An arginine projects from a helix in the middle of the binding site on this STAS domain-containing protein from Chloroflexota. Aliphatic side chains flank it, while tyrosines, lysines, a glutamate and a loop bearing a phenylalanine make up much of the surrounding surface. The binder is an antibody Fv. All structures and binding effects described here are computed, and none is measured.

Target sequence: MIVAALAIHHSRRMNMDLVQTSQMQGNVPVTVFHIQDRINLSNYKLMEDAAKQAYENGTRDLVIDLSKTDSLTSIGIRALVAIYKLLGTDGGKHLKLAGVIPPMREMFNVAGITGFIEIYDTVDEAVASF

Starting Fv: VH: QVQLQESGPGLVKPSETLSLTCTVSGFIVGENIWHWVRQAPGKGLEWLGVILDPGRIDYNTPFTSRLTISVDTSKNQFSLKLSSVTAADTAVYYCAREDFHYLDHWGQGTLVTVSS VL: EIVLTQSPDFQSVTPKEKVTITCRASQSVFPLLHWYQQKPDQSPKLLIKHGSTLHSGIPSRFSGSGSGTDFTLTINSLEAEDAATYYCQQSDDLDSTFGQGTKLEIK

In silico complex, binder last:
Amino acid sequence: MIVAALAIHHSRRMNMDLVQTSQMQGNVPVTVFHIQDRINLSNYKLMEDAAKQAYENGTRDLVIDLSKTDSLTSIGIRALVAIYKLLGTDGGKHLKLAGVIPPMREMFNVAGITGFIEIYDTVDEAVASF
Amino acid sequence: QVQLQESGPGLVKPSETLSLTCTVSGFIVGENIWHWVRQAPGKGLEWLGVILDPGRIDYNTPFTSRLTISVDTSKNQFSLKLSSVTAADTAVYYCAREDFHYLDHWGQGTLVTVSS
Amino acid sequence: EIVLTQSPDFQSVTPKEKVTITCRASQSVFPLLHWYQQKPDQSPKLLIKHGSTLHSGIPSRFSGSGSGTDFTLTINSLEAEDAATYYCQQSDDLDSTFGQGTKLEIK
């Protein structure tokens, strides 16, 4: 009983969603990922896998809401770039970010990420930009 | 101050294993992405591999059967082992740190000579 | 494997001139193309990241441009200290490759 209860509790923790997904209609249909935590070595694959799943299910335009994300490490940047490449640039830019806090926006700017990934203050603005 | 320093034997006999360690200061090894790159005398740079975490390591294809990259977080080091070496493996070996996909910090390099 | 082909292999140049070095990838790698400078007996030094972004501390005479498969490093007014070998690198996917190098010498 104790082992079964621990296994159930562990399974429920593993179901905690880093990525909460919503659909919004702007000029085109847009999938929105609401990231619930910082992105690092322990969880970056969850974001990558969510994007692959969404793409396989028809998503072509994606906003990632980072308003609850207070840090994103270099491995998280690799995940963002992988998603950028997955969506491609045919017909324009298909990956956009929203809600990036000022320290993280400066980090993206210094690293040159803002040179190819657009960042908006809000999800609504990012969705409208498609 | 950030420093990456390669260390290991400068001379290795053919058929043996080349073993190098990169000692890191200014970064935490377990929180960063690390590369090995080599340069044969008079030649260009050759990428060997990358370690993102213990479960995600990628080796340049010609080296997949001979190359092992590992991390020791307790010593703040990462390492390279290249088995069954020949004279063609004589090169300067560099460790490097990846930041946002580019290699922003490099060690000074260490020459390894493969000779009888 | 993504092959990067640089041109030229070697160039003898005069100070104050404009120098252009090209890198052509066998498939699209934008934005994951970076440029490095290596002086004799030194480690490579990052110059340009993500095609066109100048790395911190690099003189503004260096610039990068390009997209898709074709990339260019430009030195707008060459200085004597720029005599070095220049490499492009792609970091598309986990497999990375370098170009064969372009050596610049001062006349």

Antibody residues carry the prefix HC (heavy chain) or LC (light chain), and unprefixed residues belong to the target. Numbering runs sequentially along each chain, making the central arginine R78. Each round alters the reference, the best design so far, and is judged against it.

## Round 1: HC position 56

HC R56Y is predicted to weaken binding. In the starting design, this CDR-H2 arginine forms a hydrogen bond to Y44 and a salt bridge with E48. Tyrosine lacks the charge for that bridge, a plausible cause, although the variant cannot be placed reliably on the target.

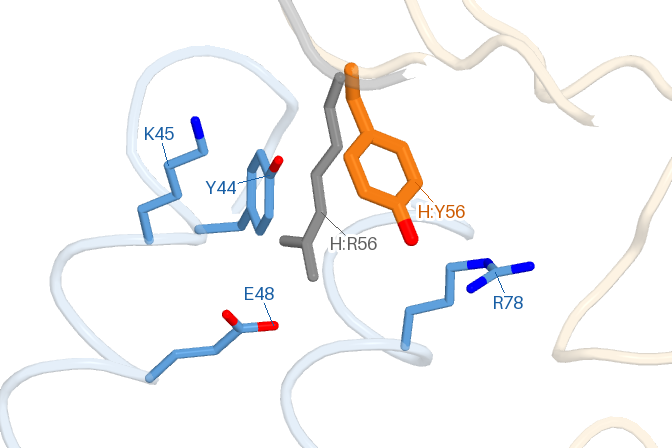
HC R56Y, laid onto the reference pose near Y44, K45, E48 and R78, with the old side chain gray, the new one orange and target residues blue. Dashes in these pictures mark polar contacts in a single prediction; the text counts only contacts that most of the models share.

## Round 2: HC position 98

With HC E98Q, computed binding goes down sharply. The CDR-H3 glutamate lies against R78 and pairs with its charge. Glutamine has nearly the same shape but is neutral, which suggests that the charge matters. Its own contacts remain uncertain, since no dependable pose emerges.

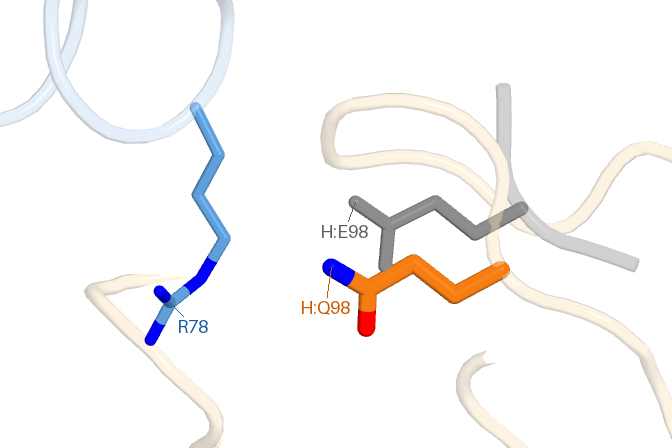
HC E98Q beside target R78.

## Round 3: HC 100 and LC 92

HC F100Y/LC D92E is predicted to be deleterious. In the reference, HC F100 rests among S74, I77, M107 and A111, and LC D92 forms a salt bridge with K85. A hydroxyl may suit that largely nonpolar patch poorly, but with two changes and an uncertain pose, neither can be singled out.

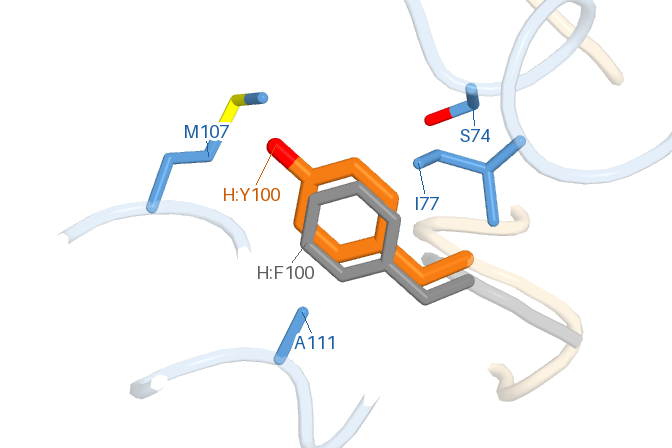
HC F100Y among S74, I77, M107 and A111.

## Round 4: LC positions 30 and 92

LC F30L/D92L is predicted to strengthen binding greatly, and becomes the reference. In CDR-L1, the phenylalanine only grazes the target, whereas LC L30 settles against Y84 and F116. In CDR-L3, LC L92 gives up the salt bridge to K85, instead lying against that lysine and hydrogen bonding to it through the backbone.

Better nonpolar fit may explain the gain, though the two changes share the credit and other contacts move too. LC L32 reaches F116 and the HC F100 backbone bonds to S74, while LC K49 loses its hydrogen bond to the V110 backbone.

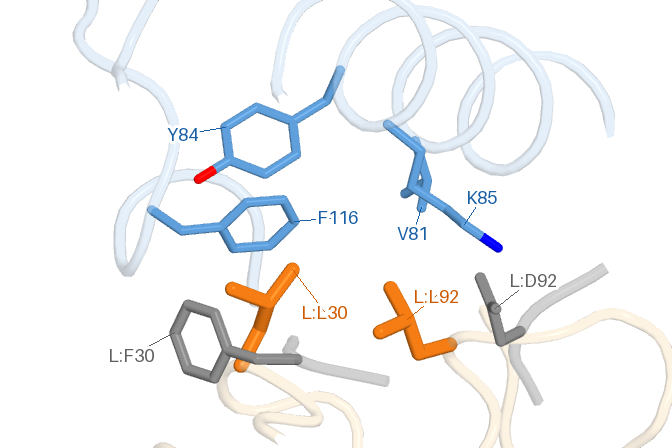
LC F30L/D92L with V81, Y84, K85 and F116.

## Round 5: HC positions 100 and 101

HC F100V/H101N is predicted to be roughly neutral, so the reference stands. Valine keeps contact with I77 and A111 but loses S74 and M107, and asparagine scarcely reaches R78 and V81, where the histidine rests. The pose shifts, bringing HC L52 onto R78 and HC Y102 onto A111, which may offset the losses.

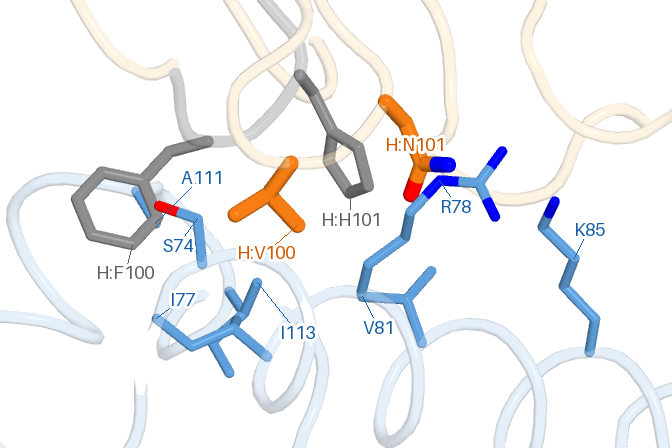
HC F100V/H101N near S74, I77, R78, V81 and A111.

## Round 6: LC position 31

Computed binding goes up with LC P31N, and the change is carried forward. Like the proline, the asparagine contacts F116, but it also forms a hydrogen bond to the backbone of G112. Proline has no donor to offer this loop, so the added bond is a likely source of the gain.

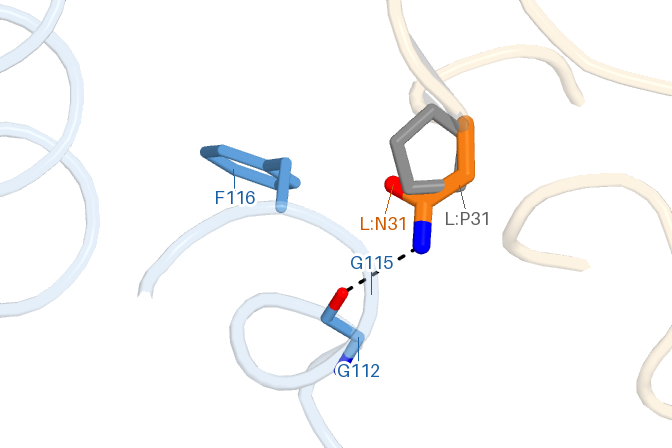
LC P31N beside G112, G115 and F116.

## Round 7: HC position 33

HC I33H is predicted to destabilize the complex severely. Either side chain at this CDR-H1 position touches S74 and I75, but in the variant S74 loses its hydrogen bonds with HC D99 and the HC F100 backbone, and HC D53 loses a salt bridge to K45. The polar ring may fit in a way that unsettles its neighbors.

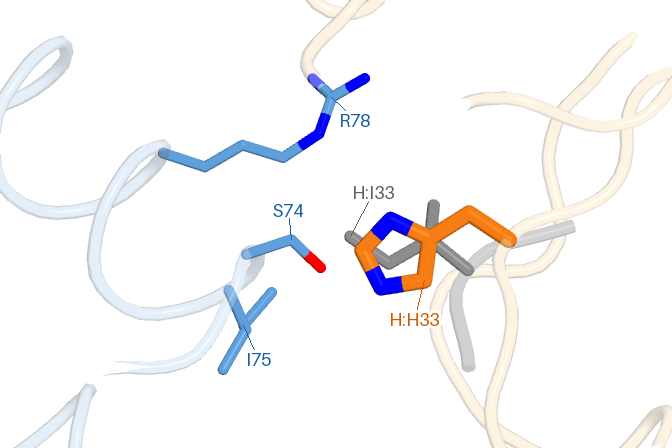
HC I33H with S74, I75 and R78.

## Round 8: HC position 53

HC D53I sends computed binding steeply down. Isoleucine preserves the contact with L41 but cannot reproduce the aspartate's hydrogen bond to Y44 or its salt bridge with K45. This part of the site appears to need a polar partner in CDR-H2.

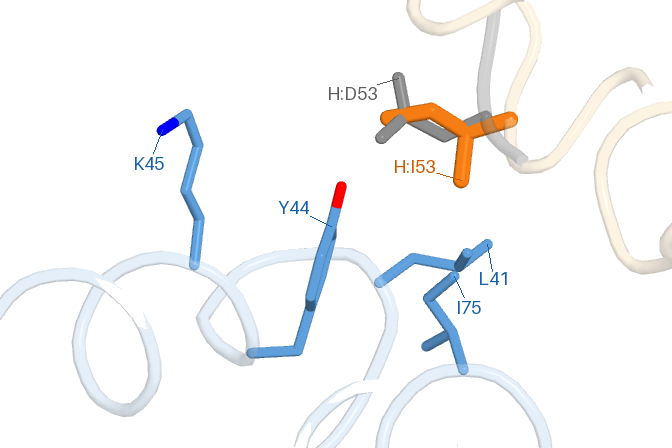
HC D53I near L41, Y44, K45 and I75.

## Round 9: HC 52 and LC 93

HC L52G/LC D93S is predicted to be strongly deleterious. Glycine removes the side chain that leans on I75 and R78, and serine removes the charge that pairs with K85. Either loss could matter, and the modelled pose is too uncertain to say more.

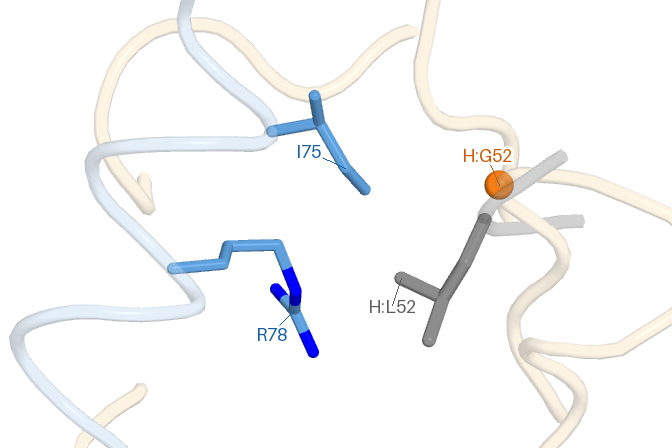
HC L52G beside I75 and R78.

## Round 10: HC position 56

HC R56V is predicted to destabilize the complex. The short, uncharged valine only skims Y44 and K45, forfeiting the hydrogen bond to Y44 and the bridge to E48. HC I33 also comes away from S74 and I75. Together with round 1, this points to a need for arginine's reach and charge.

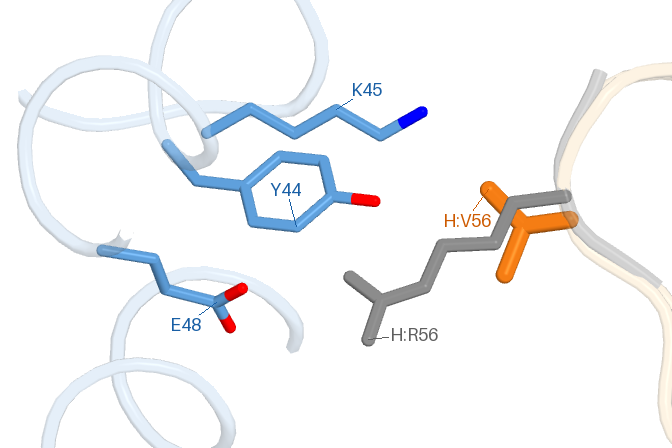
HC R56V with Y44, K45 and E48.

## Round 11: HC 100 and LC 31

For HC F100I/LC N31D, computed binding goes far down, and no trustworthy pose is found. Aspartate cannot donate the side-chain hydrogen bond that asparagine can offer the G112 backbone, and its charge may repel the carbonyl. Isoleucine meanwhile reshapes the contact with I77, M107 and A111. The two effects cannot be separated.

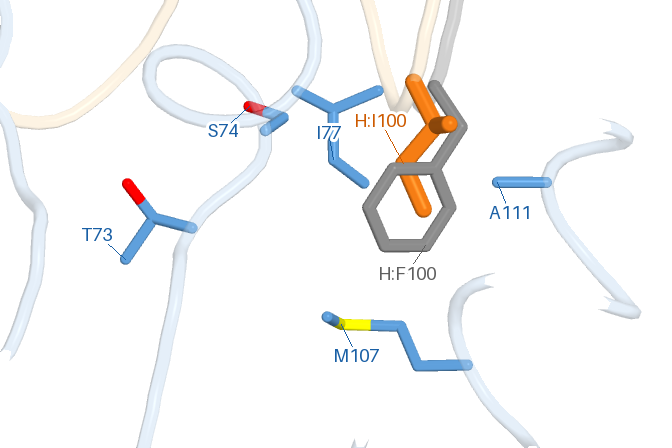
HC F100I among T73, S74, I77, M107 and A111.

## Round 12: LC positions 30 and 92

LC L30F/L92D, which restores the starting residues, is predicted to weaken binding greatly. Phenylalanine here does contact Y84 and F116, and aspartate regains the K85 salt bridge, but the backbone hydrogen bond to K85 disappears, as does the bond from HC R56 to Y44. The result agrees with round 4, though the contacts only partly explain its size.

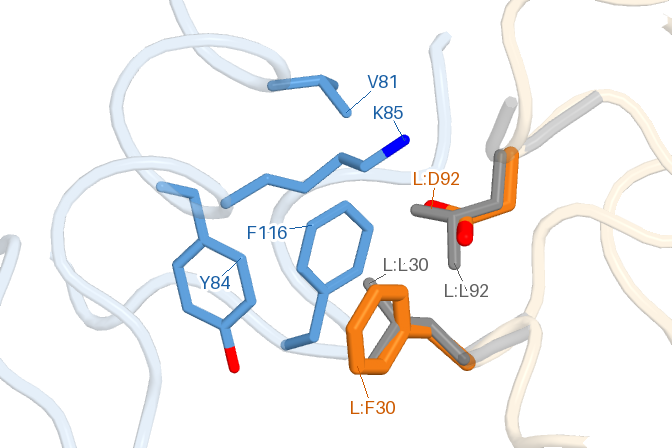
LC L30F/L92D with V81, Y84, K85 and F116.

## Round 13: HC position 99

HC D99L is predicted to stabilize the complex, and this variant becomes the reference. The CDR-H3 aspartate hydrogen bonds to S74, whereas leucine hardly meets it, so the contacts do not explain the gain. One possibility is that stripping water from the carboxylate costs more than its hydrogen bond repays.

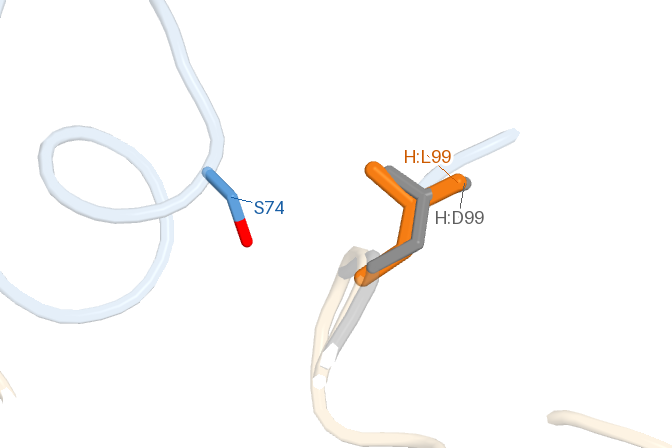
HC D99L beside target S74.

## Round 14: HC 52 and LC 93

HC L52Y/LC D93T is predicted to weaken binding. Tyrosine keeps the leucine's contact with I75 but loses R78, and threonine only brushes K85 where aspartate forms a salt bridge. As in round 9, both positions change together, leaving their shares unknown.

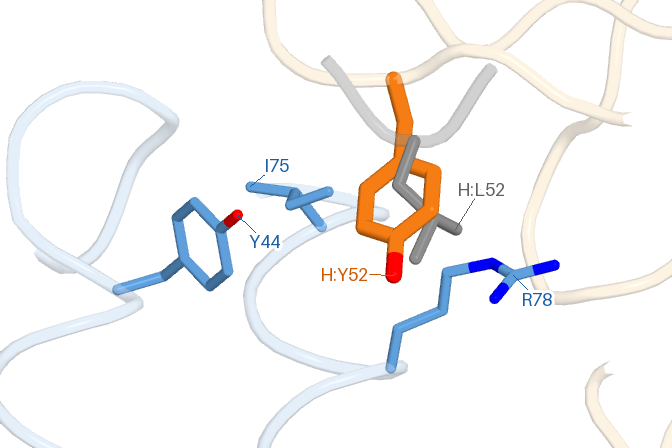
HC L52Y near Y44, I75 and R78.

## Round 15: HC positions 30 and 33

Computed binding goes down with HC G30R/I33L. Arginine, like the glycine, makes little contact with L41. Leucine still meets S74 and I75 but lacks the isoleucine's contact with R78, and HC R56 loses its hydrogen bond to Y44. Side-chain branching at HC 33 may matter, although an effect of the added charge cannot be excluded.

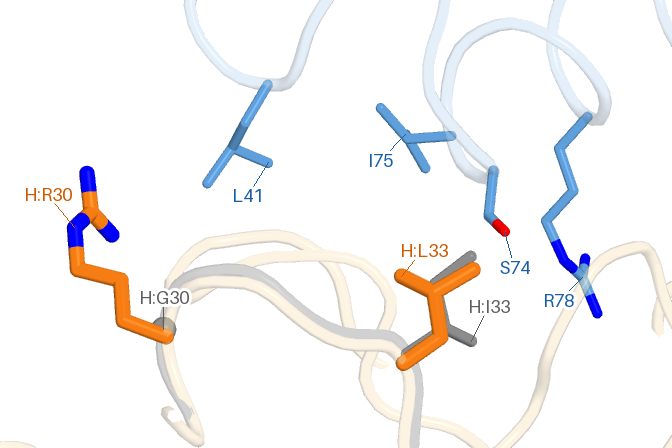
HC G30R/I33L with L41, S74, I75 and R78.

## Round 16: HC 101 and LC 32

HC H101Q/LC L32F is predicted to be deleterious. Histidine spans I77, R78 and V81, while glutamine retains only R78. The larger LC F32 reaches V81 as well as F116, but HC L52 loses touch with R78. The added packing apparently falls short of replacing what is lost along the helix.

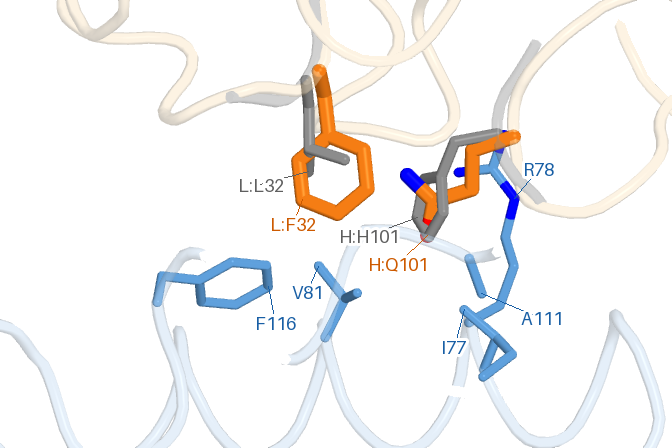
HC H101Q/LC L32F near I77, R78, V81, A111 and F116.

## What the target asks of a binder

The best design is the reference from round 13, carrying HC D99L and LC F30L/P31N/D92L. It is predicted to bind far more strongly than the start, with a confidently modelled interface.

Final Fv: VH: QVQLQESGPGLVKPSETLSLTCTVSGFIVGENIWHWVRQAPGKGLEWLGVILDPGRIDYNTPFTSRLTISVDTSKNQFSLKLSSVTAADTAVYYCARELFHYLDHWGQGTLVTVSS VL: EIVLTQSPDFQSVTPKEKVTITCRASQSVLNLLHWYQQKPDQSPKLLIKHGSTLHSGIPSRFSGSGSGTDFTLTINSLEAEDAATYYCQQSLDLDSTFGQGTKLEIK

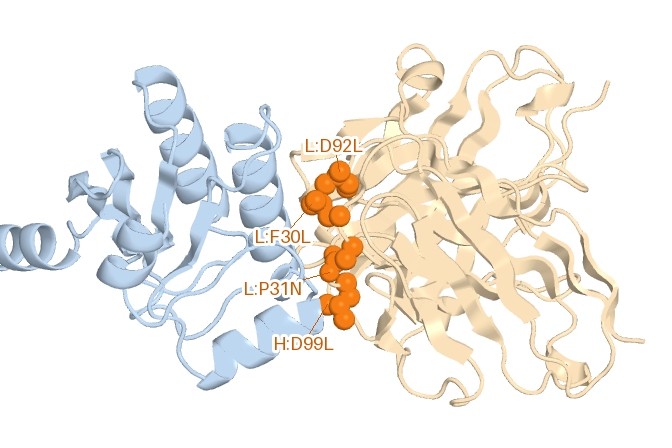
The whole final complex, with the target pale blue, the binder pale orange and side chains that differ from the start as orange spheres.

At the center, the predictions favor a negative charge at HC 98 facing R78, with isoleucine at HC 33 and leucine at HC 52 against I75 and R78. Toward Y44, K45 and E48, they favor complementary polar groups: aspartate at HC 53 and arginine at HC 56. HC F100 and HC H101 cover the surface around I77, although a smaller pair is tolerated with a shift in pose. At HC 99, leucine is preferred to aspartate despite making little contact.

On the light chain, the favored pattern is leucine at both LC 30 and LC 92, against Y84, F116 and K85, with a neutral hydrogen bond donor at LC 31 for the G112 backbone. LC D93 supplies the charge partner for K85, though its value, like that of HC L52, is seen only through paired changes.

The predictions argue against removing the charges at HC 53, HC 56 or HC 98, placing histidine at HC 33, or combining phenylalanine at LC 30 with aspartate at LC 92.